# Fitting a nanobody to a helical face of UPF0147 protein JW754_03795

A tryptophan presents its broad indole ring on a helix of the target, UPF0147 protein JW754_03795, between a hydrophobic patch and several acidic side chains. All structures and binding outcomes here are computed predictions, not experimental findings.

Target sequence: MTDKVKEAIELLEGILNDRGVPRNIKSSIEESMSTLNDPEESENVKLSTVISILDDASNDPNISLYARTKMWDVVSKLEELNR

Starting nanobody: QVKLQQSGGGLVQPGGSLRLSCAASESIFNVLAMGWYRQAPGNQRELVATIASSGEILYADSVKGRFTISRDNAKNTVYLQMNNLEPGDTAVYYCNLIRRTEGGRVVKYWGQGTQVTVSS

Predicted complex (target, then binder):
């Protein structure tokens, strides 16, 4: 597991532990964890897959601004890692 | 590169008011939100207020009713009116801008920070 993938897991765990984030978003994040832990996937694919899942979730108009802001923060950090 | 220039802040007595402002250095496309965070010594940076491009506003519970976030209709300047200030509001205040690049990436920018001190 690379340092970048470890940091991504820590960021996602921060969302999973946040009571202000809805369950359906947390379910999507839990599914992305299998990608991060897949030893056959490249680092760039792992990070871009997680970014895509979070970005799609952040576009949901039914989630609170709090949850969207949380996800935007994580997406932006993941984008920095994936450069 | 976008720069966020903050102004305002300073020393004020309890019950007093301050107004912070934050302007982006250039026109920015696809802004998702602008907002304010604060950090007291020894604490993590915490959300104070956010205004989304839609106009939706979020306040931290600790400042609701006392602080007002607003945005210039030109869309690249955000303000924080802070009324009835308390010693617990003492912190460095950072403005924040979140945008989506043309490549679809979400990027976050921070202002330089400004000290607000509430002391008798």
């Amino acid at each position: 597991m690379t340092d970048k993938v470890k940091e991504a897991i820590e960021l996602l765990e921060g969302i999973l532990n946040d009571r202000g984030v809805p369950r359906n978003i947390k379910s999507s994040i839990e599914e992305s964890m299998s990608t991060l832990n897949d030893p056959e996937e490249s680092e760039n694919v792992k990070l871009s897959t997680v970014i895509s899942i979070l970005d799609d979730a952040s576009n949901d108009p039914n989630i609170s601004l709090y949850a969207r802001t949380k996800m935007w923060d994580v997406v932006s950090k993941l984008e920095e890692l994936n450069r | 590169q976008v720069k966020l220039q903050q102004s305002g802040g300073g020393l004020v007595q309890p019950g007093g008011s301050l107004r912070l402002s934050c302007a982006a250095s250039e026109s920015i496309f696809n802004v998702l939100a602008m907002g304010w965070y604060r950090q007291a010594p020894g604490n993590q940076r915490e959300l104070v207020a956010t205004i989304a491009s839609s106009g939706e506003i979020l306040y931290a519970d600790s400042v609701k009713g006392r602080f007002t976030i607003s945005r210039d209709n030109a869309k690249n300047t955000v303000y924080l009116q802070m009324n009835n200030l308390e010693p617990g509001d003492t912190a460095v205040y950072y403005c924040n801008l979140i945008r989506r690049t043309e490549g679809g990436r979400v990027v976050k920018y921070w202002g330089q920070g400004t000290q607000v001190t509430v002391s008798s």

Numbering is sequential along each chain and follows no antibody scheme. Initially, binder L32 and A33 in CDR1 and I98 and V106 in CDR3 surround that tryptophan, target W72. CDR2 covers target L65 and Y66, while binder E56, R100 and K108 form salt bridges with target R68, D55 and D73, respectively. Each design mutates the current lead, the best binder so far.

## CDR1 and CDR3 around the tryptophan

Does R99→Y improve or worsen predicted binding?

Result: It improves it, and this design becomes the current lead. Neither arginine nor tyrosine at this CDR3 position keeps a steady contact with the target, so the contacts do not explain the gain.

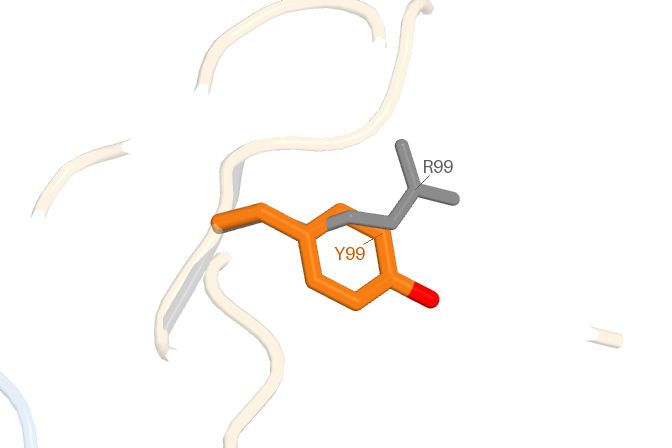
R99→Y has no target residue near enough to draw; close-ups show old side chains in gray, new ones in orange and target residues in blue. These views use one predicted model apiece and draw its polar contacts as dashes; the text follows the consensus of the predictions, so the two can differ.

Is the L32→R design predicted to bind more strongly than the current lead?

Result: No, far more weakly. Leucine in CDR1 rests against target W72, whereas the arginine design cannot be placed reliably. A charged group probably substitutes poorly for a nonpolar surface beside the ring.

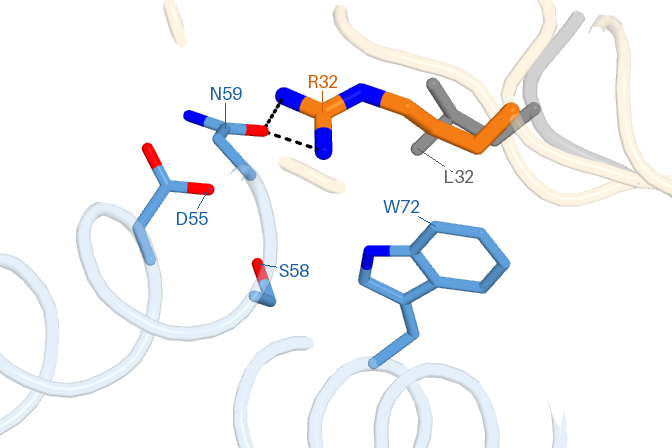
L32→R with target D55, S58, N59 and W72.

Is I98→M expected to help, hurt or be neutral?

Result: It hurts. Both side chains reach target W72 from CDR3, so no lost partner explains this. Branched isoleucine may hold a snug shape better than flexible methionine.

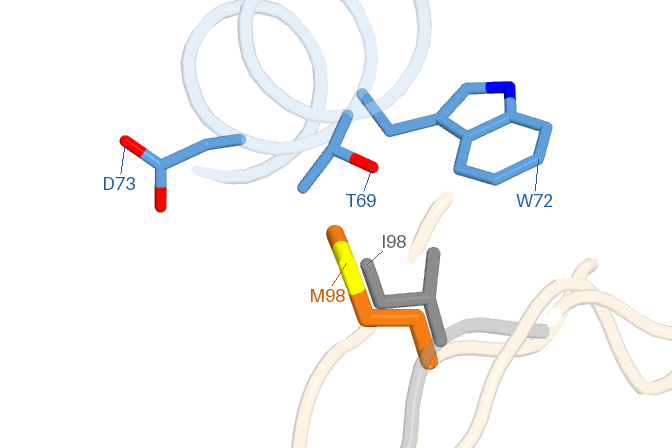
I98→M with target T69, W72 and D73.

Would A33→M change how the current lead is predicted to bind?

Result: Yes, it would bind more weakly. Methionine keeps this CDR1 position against target W72 and also reaches T69, but binder A52 leaves target L65. The longer side chain may nudge CDR2 away.

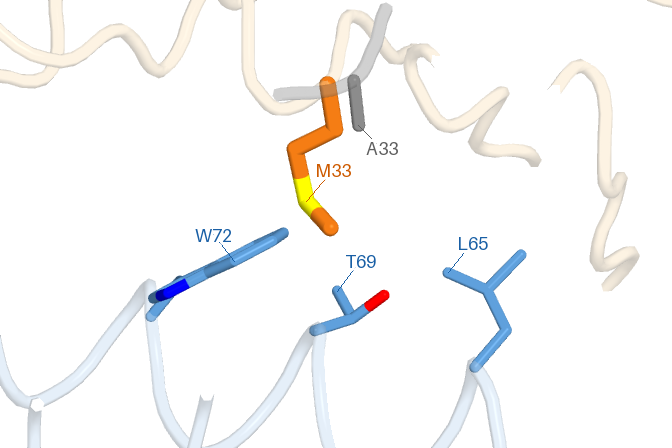
A33→M with target L65, T69 and W72.

Is the effect of V106→F on computed affinity positive, negative or null?

Result: Negative. Valine in CDR3 touches target W72 and V75, while phenylalanine keeps only W72. Binder K108 also stops leaning on target D73. The ring seems too bulky here, even though binder R105 escapes the like charge of target R83.

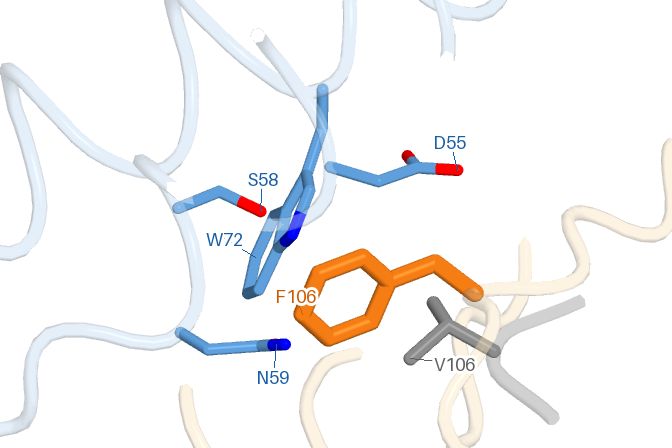
V106→F, with the old binder overlaid on the new pose, beside target D55, S58, N59 and W72.

## CDR1, CDR2 and the hydrophobic patch

Does A33→V/S54→G/L58→A improve or worsen modelled binding?

Result: It improves it, and all three mutations carry forward. Binder position 33 still meets target W72, position 54 still has no steady partner, and position 58 still touches target L65 and Y66. Binder K108 loses its packing against target D73, but framework L47 now lies against target Y66 and T69, with a backbone hydrogen bond to Y66. Trimming position 58 may let the framework approach, though no single mutation can be credited.

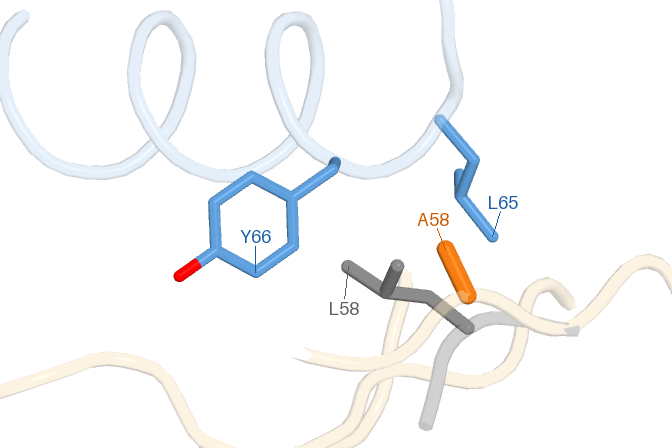
L58→A with target L65 and Y66.

Is L32→F/I51→W/E56→D a stronger predicted binder than the current lead?

Result: No, far weaker. In the current lead, L32 meets target W72, while E56 rests on target L65 and I51 grazes it. The new design has no dependable placement. Two larger aromatics and a shorter acid may distort the loops, but their effects cannot be separated.

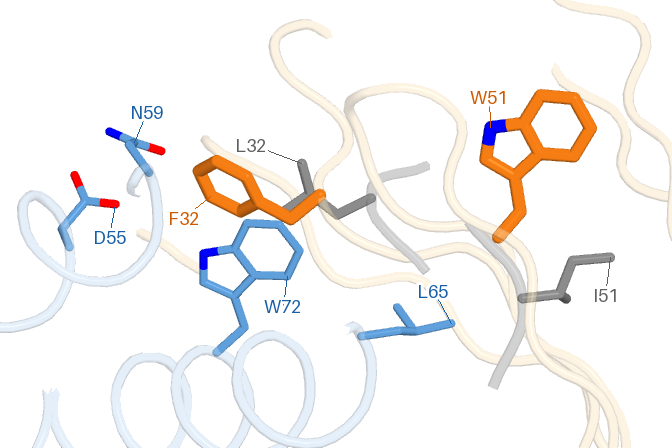
L32→F/I51→W with target D55, N59, L65 and W72.

## CDR3 along the helix

Is V107→G predicted to help, hurt or be neutral?

Result: It helps, and glycine is kept. Either residue only brushes target S76, but its neighbours change partners. Binder V106 gains a backbone hydrogen bond to target E79, and binder K108 trades proximity to the positive target K77 for a salt bridge with E80. Glycine's flexibility may let the loop settle.

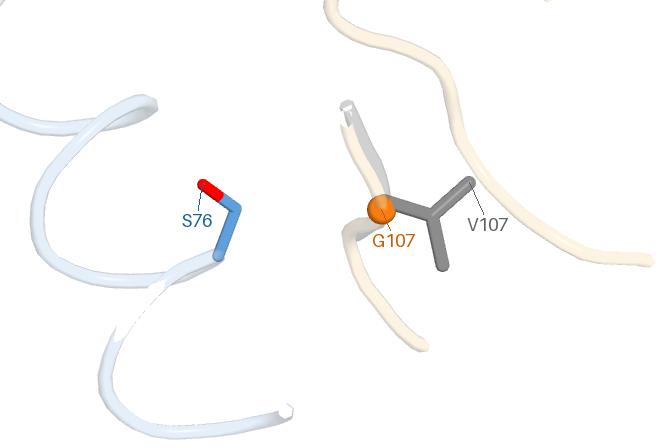
V107→G with target S76.

Would V106→I make any difference to predicted binding?

Result: No, essentially none, so valine stays. Isoleucine keeps target V75 and S76 and adds W72, which valine no longer contacts, but loses the backbone hydrogen bond to E79. A slightly larger branched side chain appears tolerable.

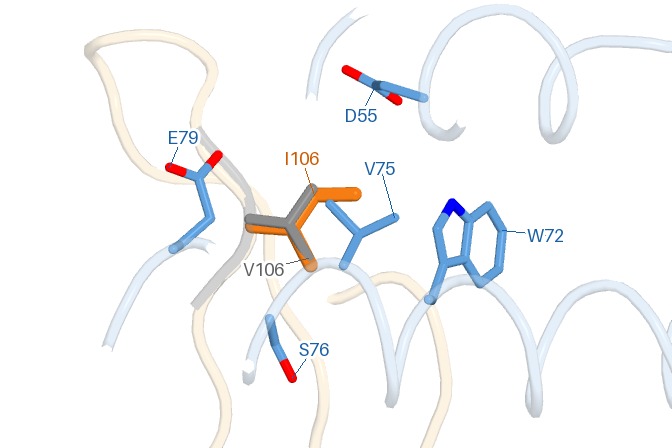
V106→I with target D55, W72, V75, S76 and E79.

## Between the patch and the tryptophan

Is the effect of I57→T on predicted affinity positive, negative or null?

Result: Null, and isoleucine remains. Both residues merely skim target L65 from CDR2, so a smaller, more polar side chain probably has little to disturb.

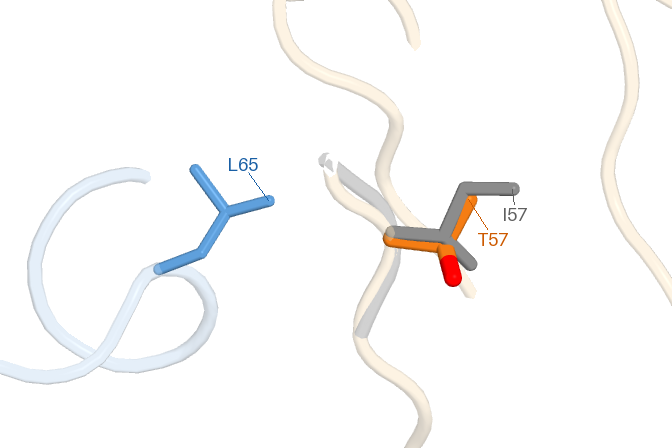
I57→T with target L65.

Does V33→H improve or worsen computed binding?

Result: It worsens it greatly. Valine sits against target W72, while histidine leaves the binder's placement uncertain. Together with the methionine result, this suggests that the CDR1 position has room only for small side chains.

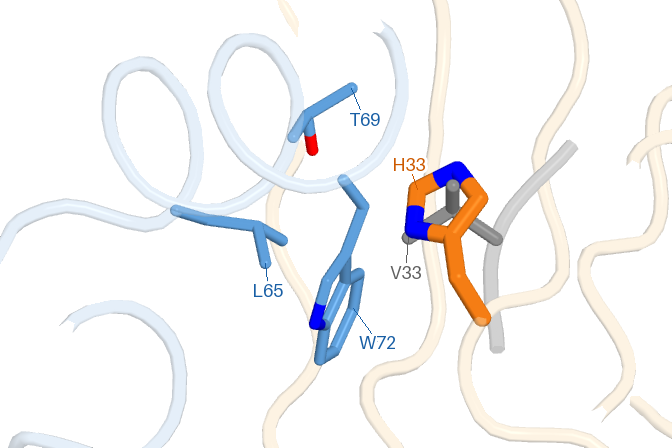
V33→H with target L65, T69 and W72.

Is the T50→H design expected to bind more strongly than the current lead?

Result: No, far more weakly. Threonine in CDR2 touches target L65 and T69 and hydrogen-bonds to T69; histidine retains only the packing against T69. Target Y66 loses its hydrogen bond with binder L47 and its contact with binder A60. Binder V106 trades its bond to target E79 for contact with W72, and binder K108 nears target K77. The ring probably shifts the whole binder.

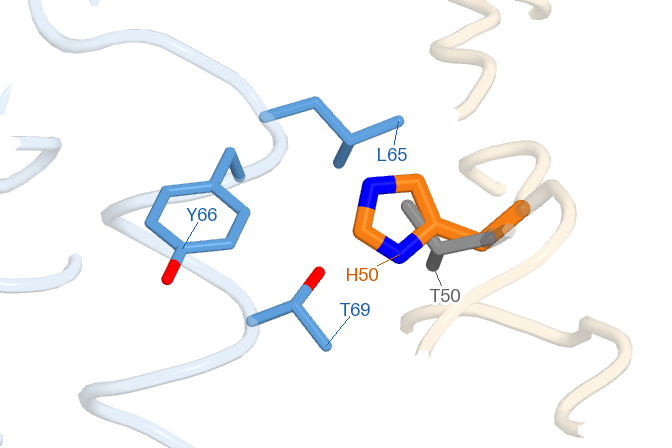
T50→H with target L65, Y66 and T69.

## The CDR2 and CDR3 flanks

In the model, does I57→Y help, hurt or prove neutral?

Result: It is neutral and is not kept. Tyrosine, like isoleucine, hardly reaches target L65. The links from binder V106 and K108 to target E79 and E80 disappear without apparent cost.

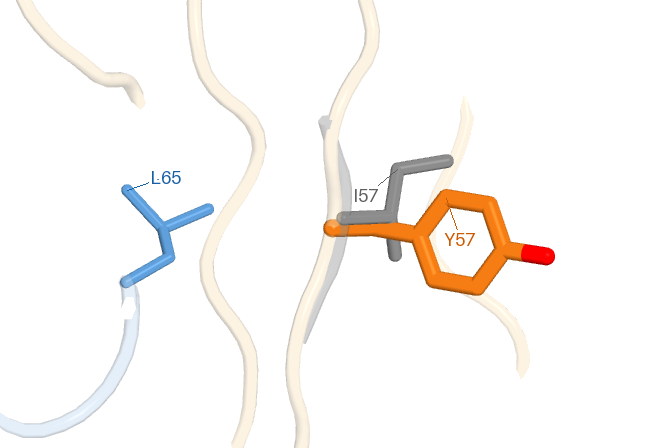
I57→Y with target L65.

Would R105→K alter predicted binding relative to the current lead?

Result: No, not appreciably, so arginine stays. Both long, positive side chains lie against target E79 from CDR3. The same two links to target E79 and E80 vanish, and binder K108 approaches target K77, again suggesting that those links matter little.

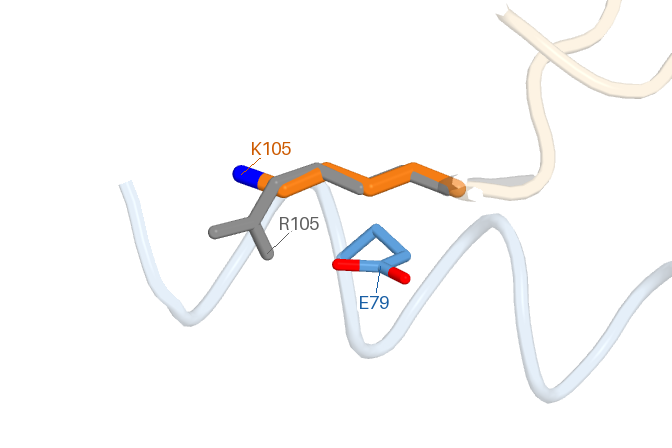
R105→K with target E79.

Is the effect of K108→S on modelled affinity positive, negative or null?

Result: Positive, and serine joins the current lead. Lysine in CDR3 touches and hydrogen-bonds to target S76 and forms a salt bridge with E80. Serine only grazes S76, and binder V106 loses its bond to target E79. These losses do not explain the gain; perhaps immobilizing and desolvating lysine costs more than its contacts return.

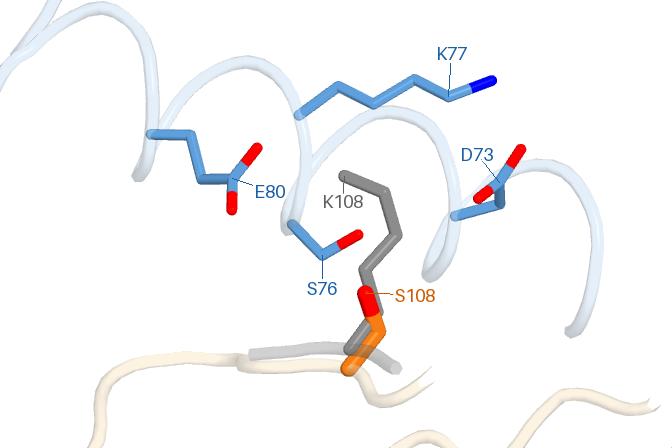
K108→S with target D73, S76, K77 and E80.

Does E56→Y improve or worsen predicted binding?

Result: It worsens it sharply. Both residues touch target L65 from CDR2, but binder L47 and T50 lose their hydrogen bonds to target Y66 and T69, and binder A60 leaves Y66. Although binder V106 gains contact with target W72, the bulky ring seems to unseat the binder from the patch.

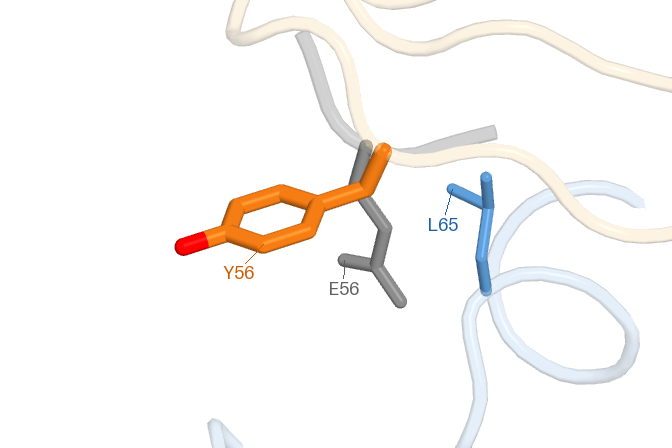
E56→Y with target L65.

Is G104→P a stronger predicted binder than the current lead?

Result: No, weaker. Both residues make only glancing contact with target D55, leaving the loss unexplained by contacts. Proline may forbid a CDR3 backbone shape that glycine allows.

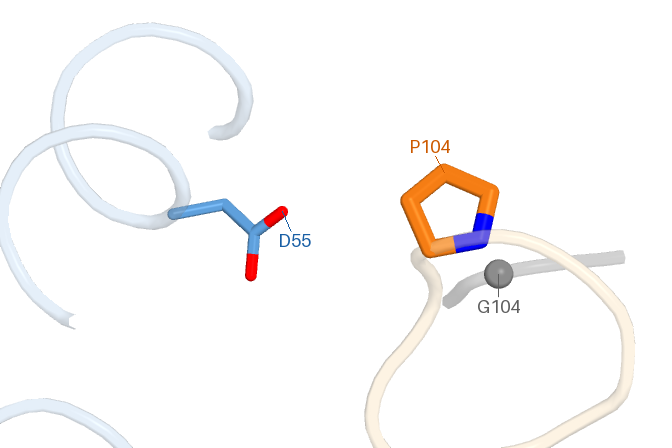
G104→P with target D55.

## The whole interface

The best design carries A33→V/S54→G/L58→A/R99→Y/V107→G/K108→S. It is predicted to bind far better than the starting nanobody, with a confidently modelled interface.

Final sequence: QVKLQQSGGGLVQPGGSLRLSCAASESIFNVLVMGWYRQAPGNQRELVATIASGGEIAYADSVKGRFTISRDNAKNTVYLQMNNLEPGDTAVYYCNLIYRTEGGRVGSYWGQGTQVTVSS

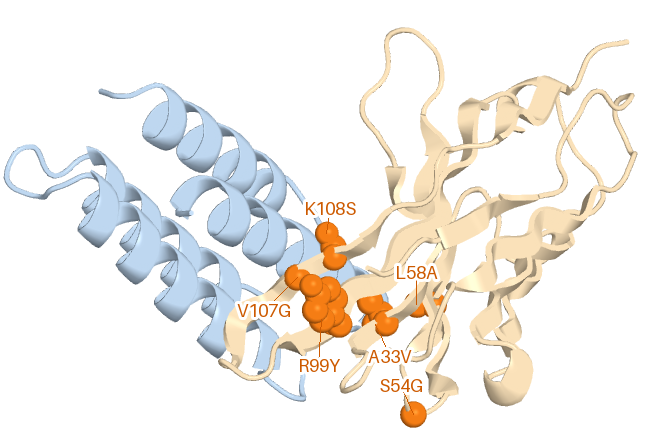
The final complex, with the target in pale blue, the binder in pale orange and side chains that differ from the start as orange spheres.

Around target W72, the predictions favor aliphatic binder side chains: leucine at 32, a small residue such as valine at 33, and isoleucine at 98. Valine or isoleucine suits binder position 106, against target V75 and S76. Binder R100 retains its salt bridge with target D55, though its contribution is untested.

Over target L65, Y66 and T69, they favor a close fit from binder T50, with its hydrogen-bonding hydroxyl, alongside L47, E56 and the alanines at 52, 58 and 60. In CDR3 they prefer tyrosine at 99, glycine at 104 and 107, and serine over lysine at 108. Binder position 57 is tolerant, and 105 accepts arginine or lysine.

The predictions argue against arginine at binder position 32, methionine at 33 or 98, rings at 33, 50, 56 or 106, and proline at 104. Overall, they favor compact side chains that let the nanobody sit close to the tryptophan and its neighbouring patch.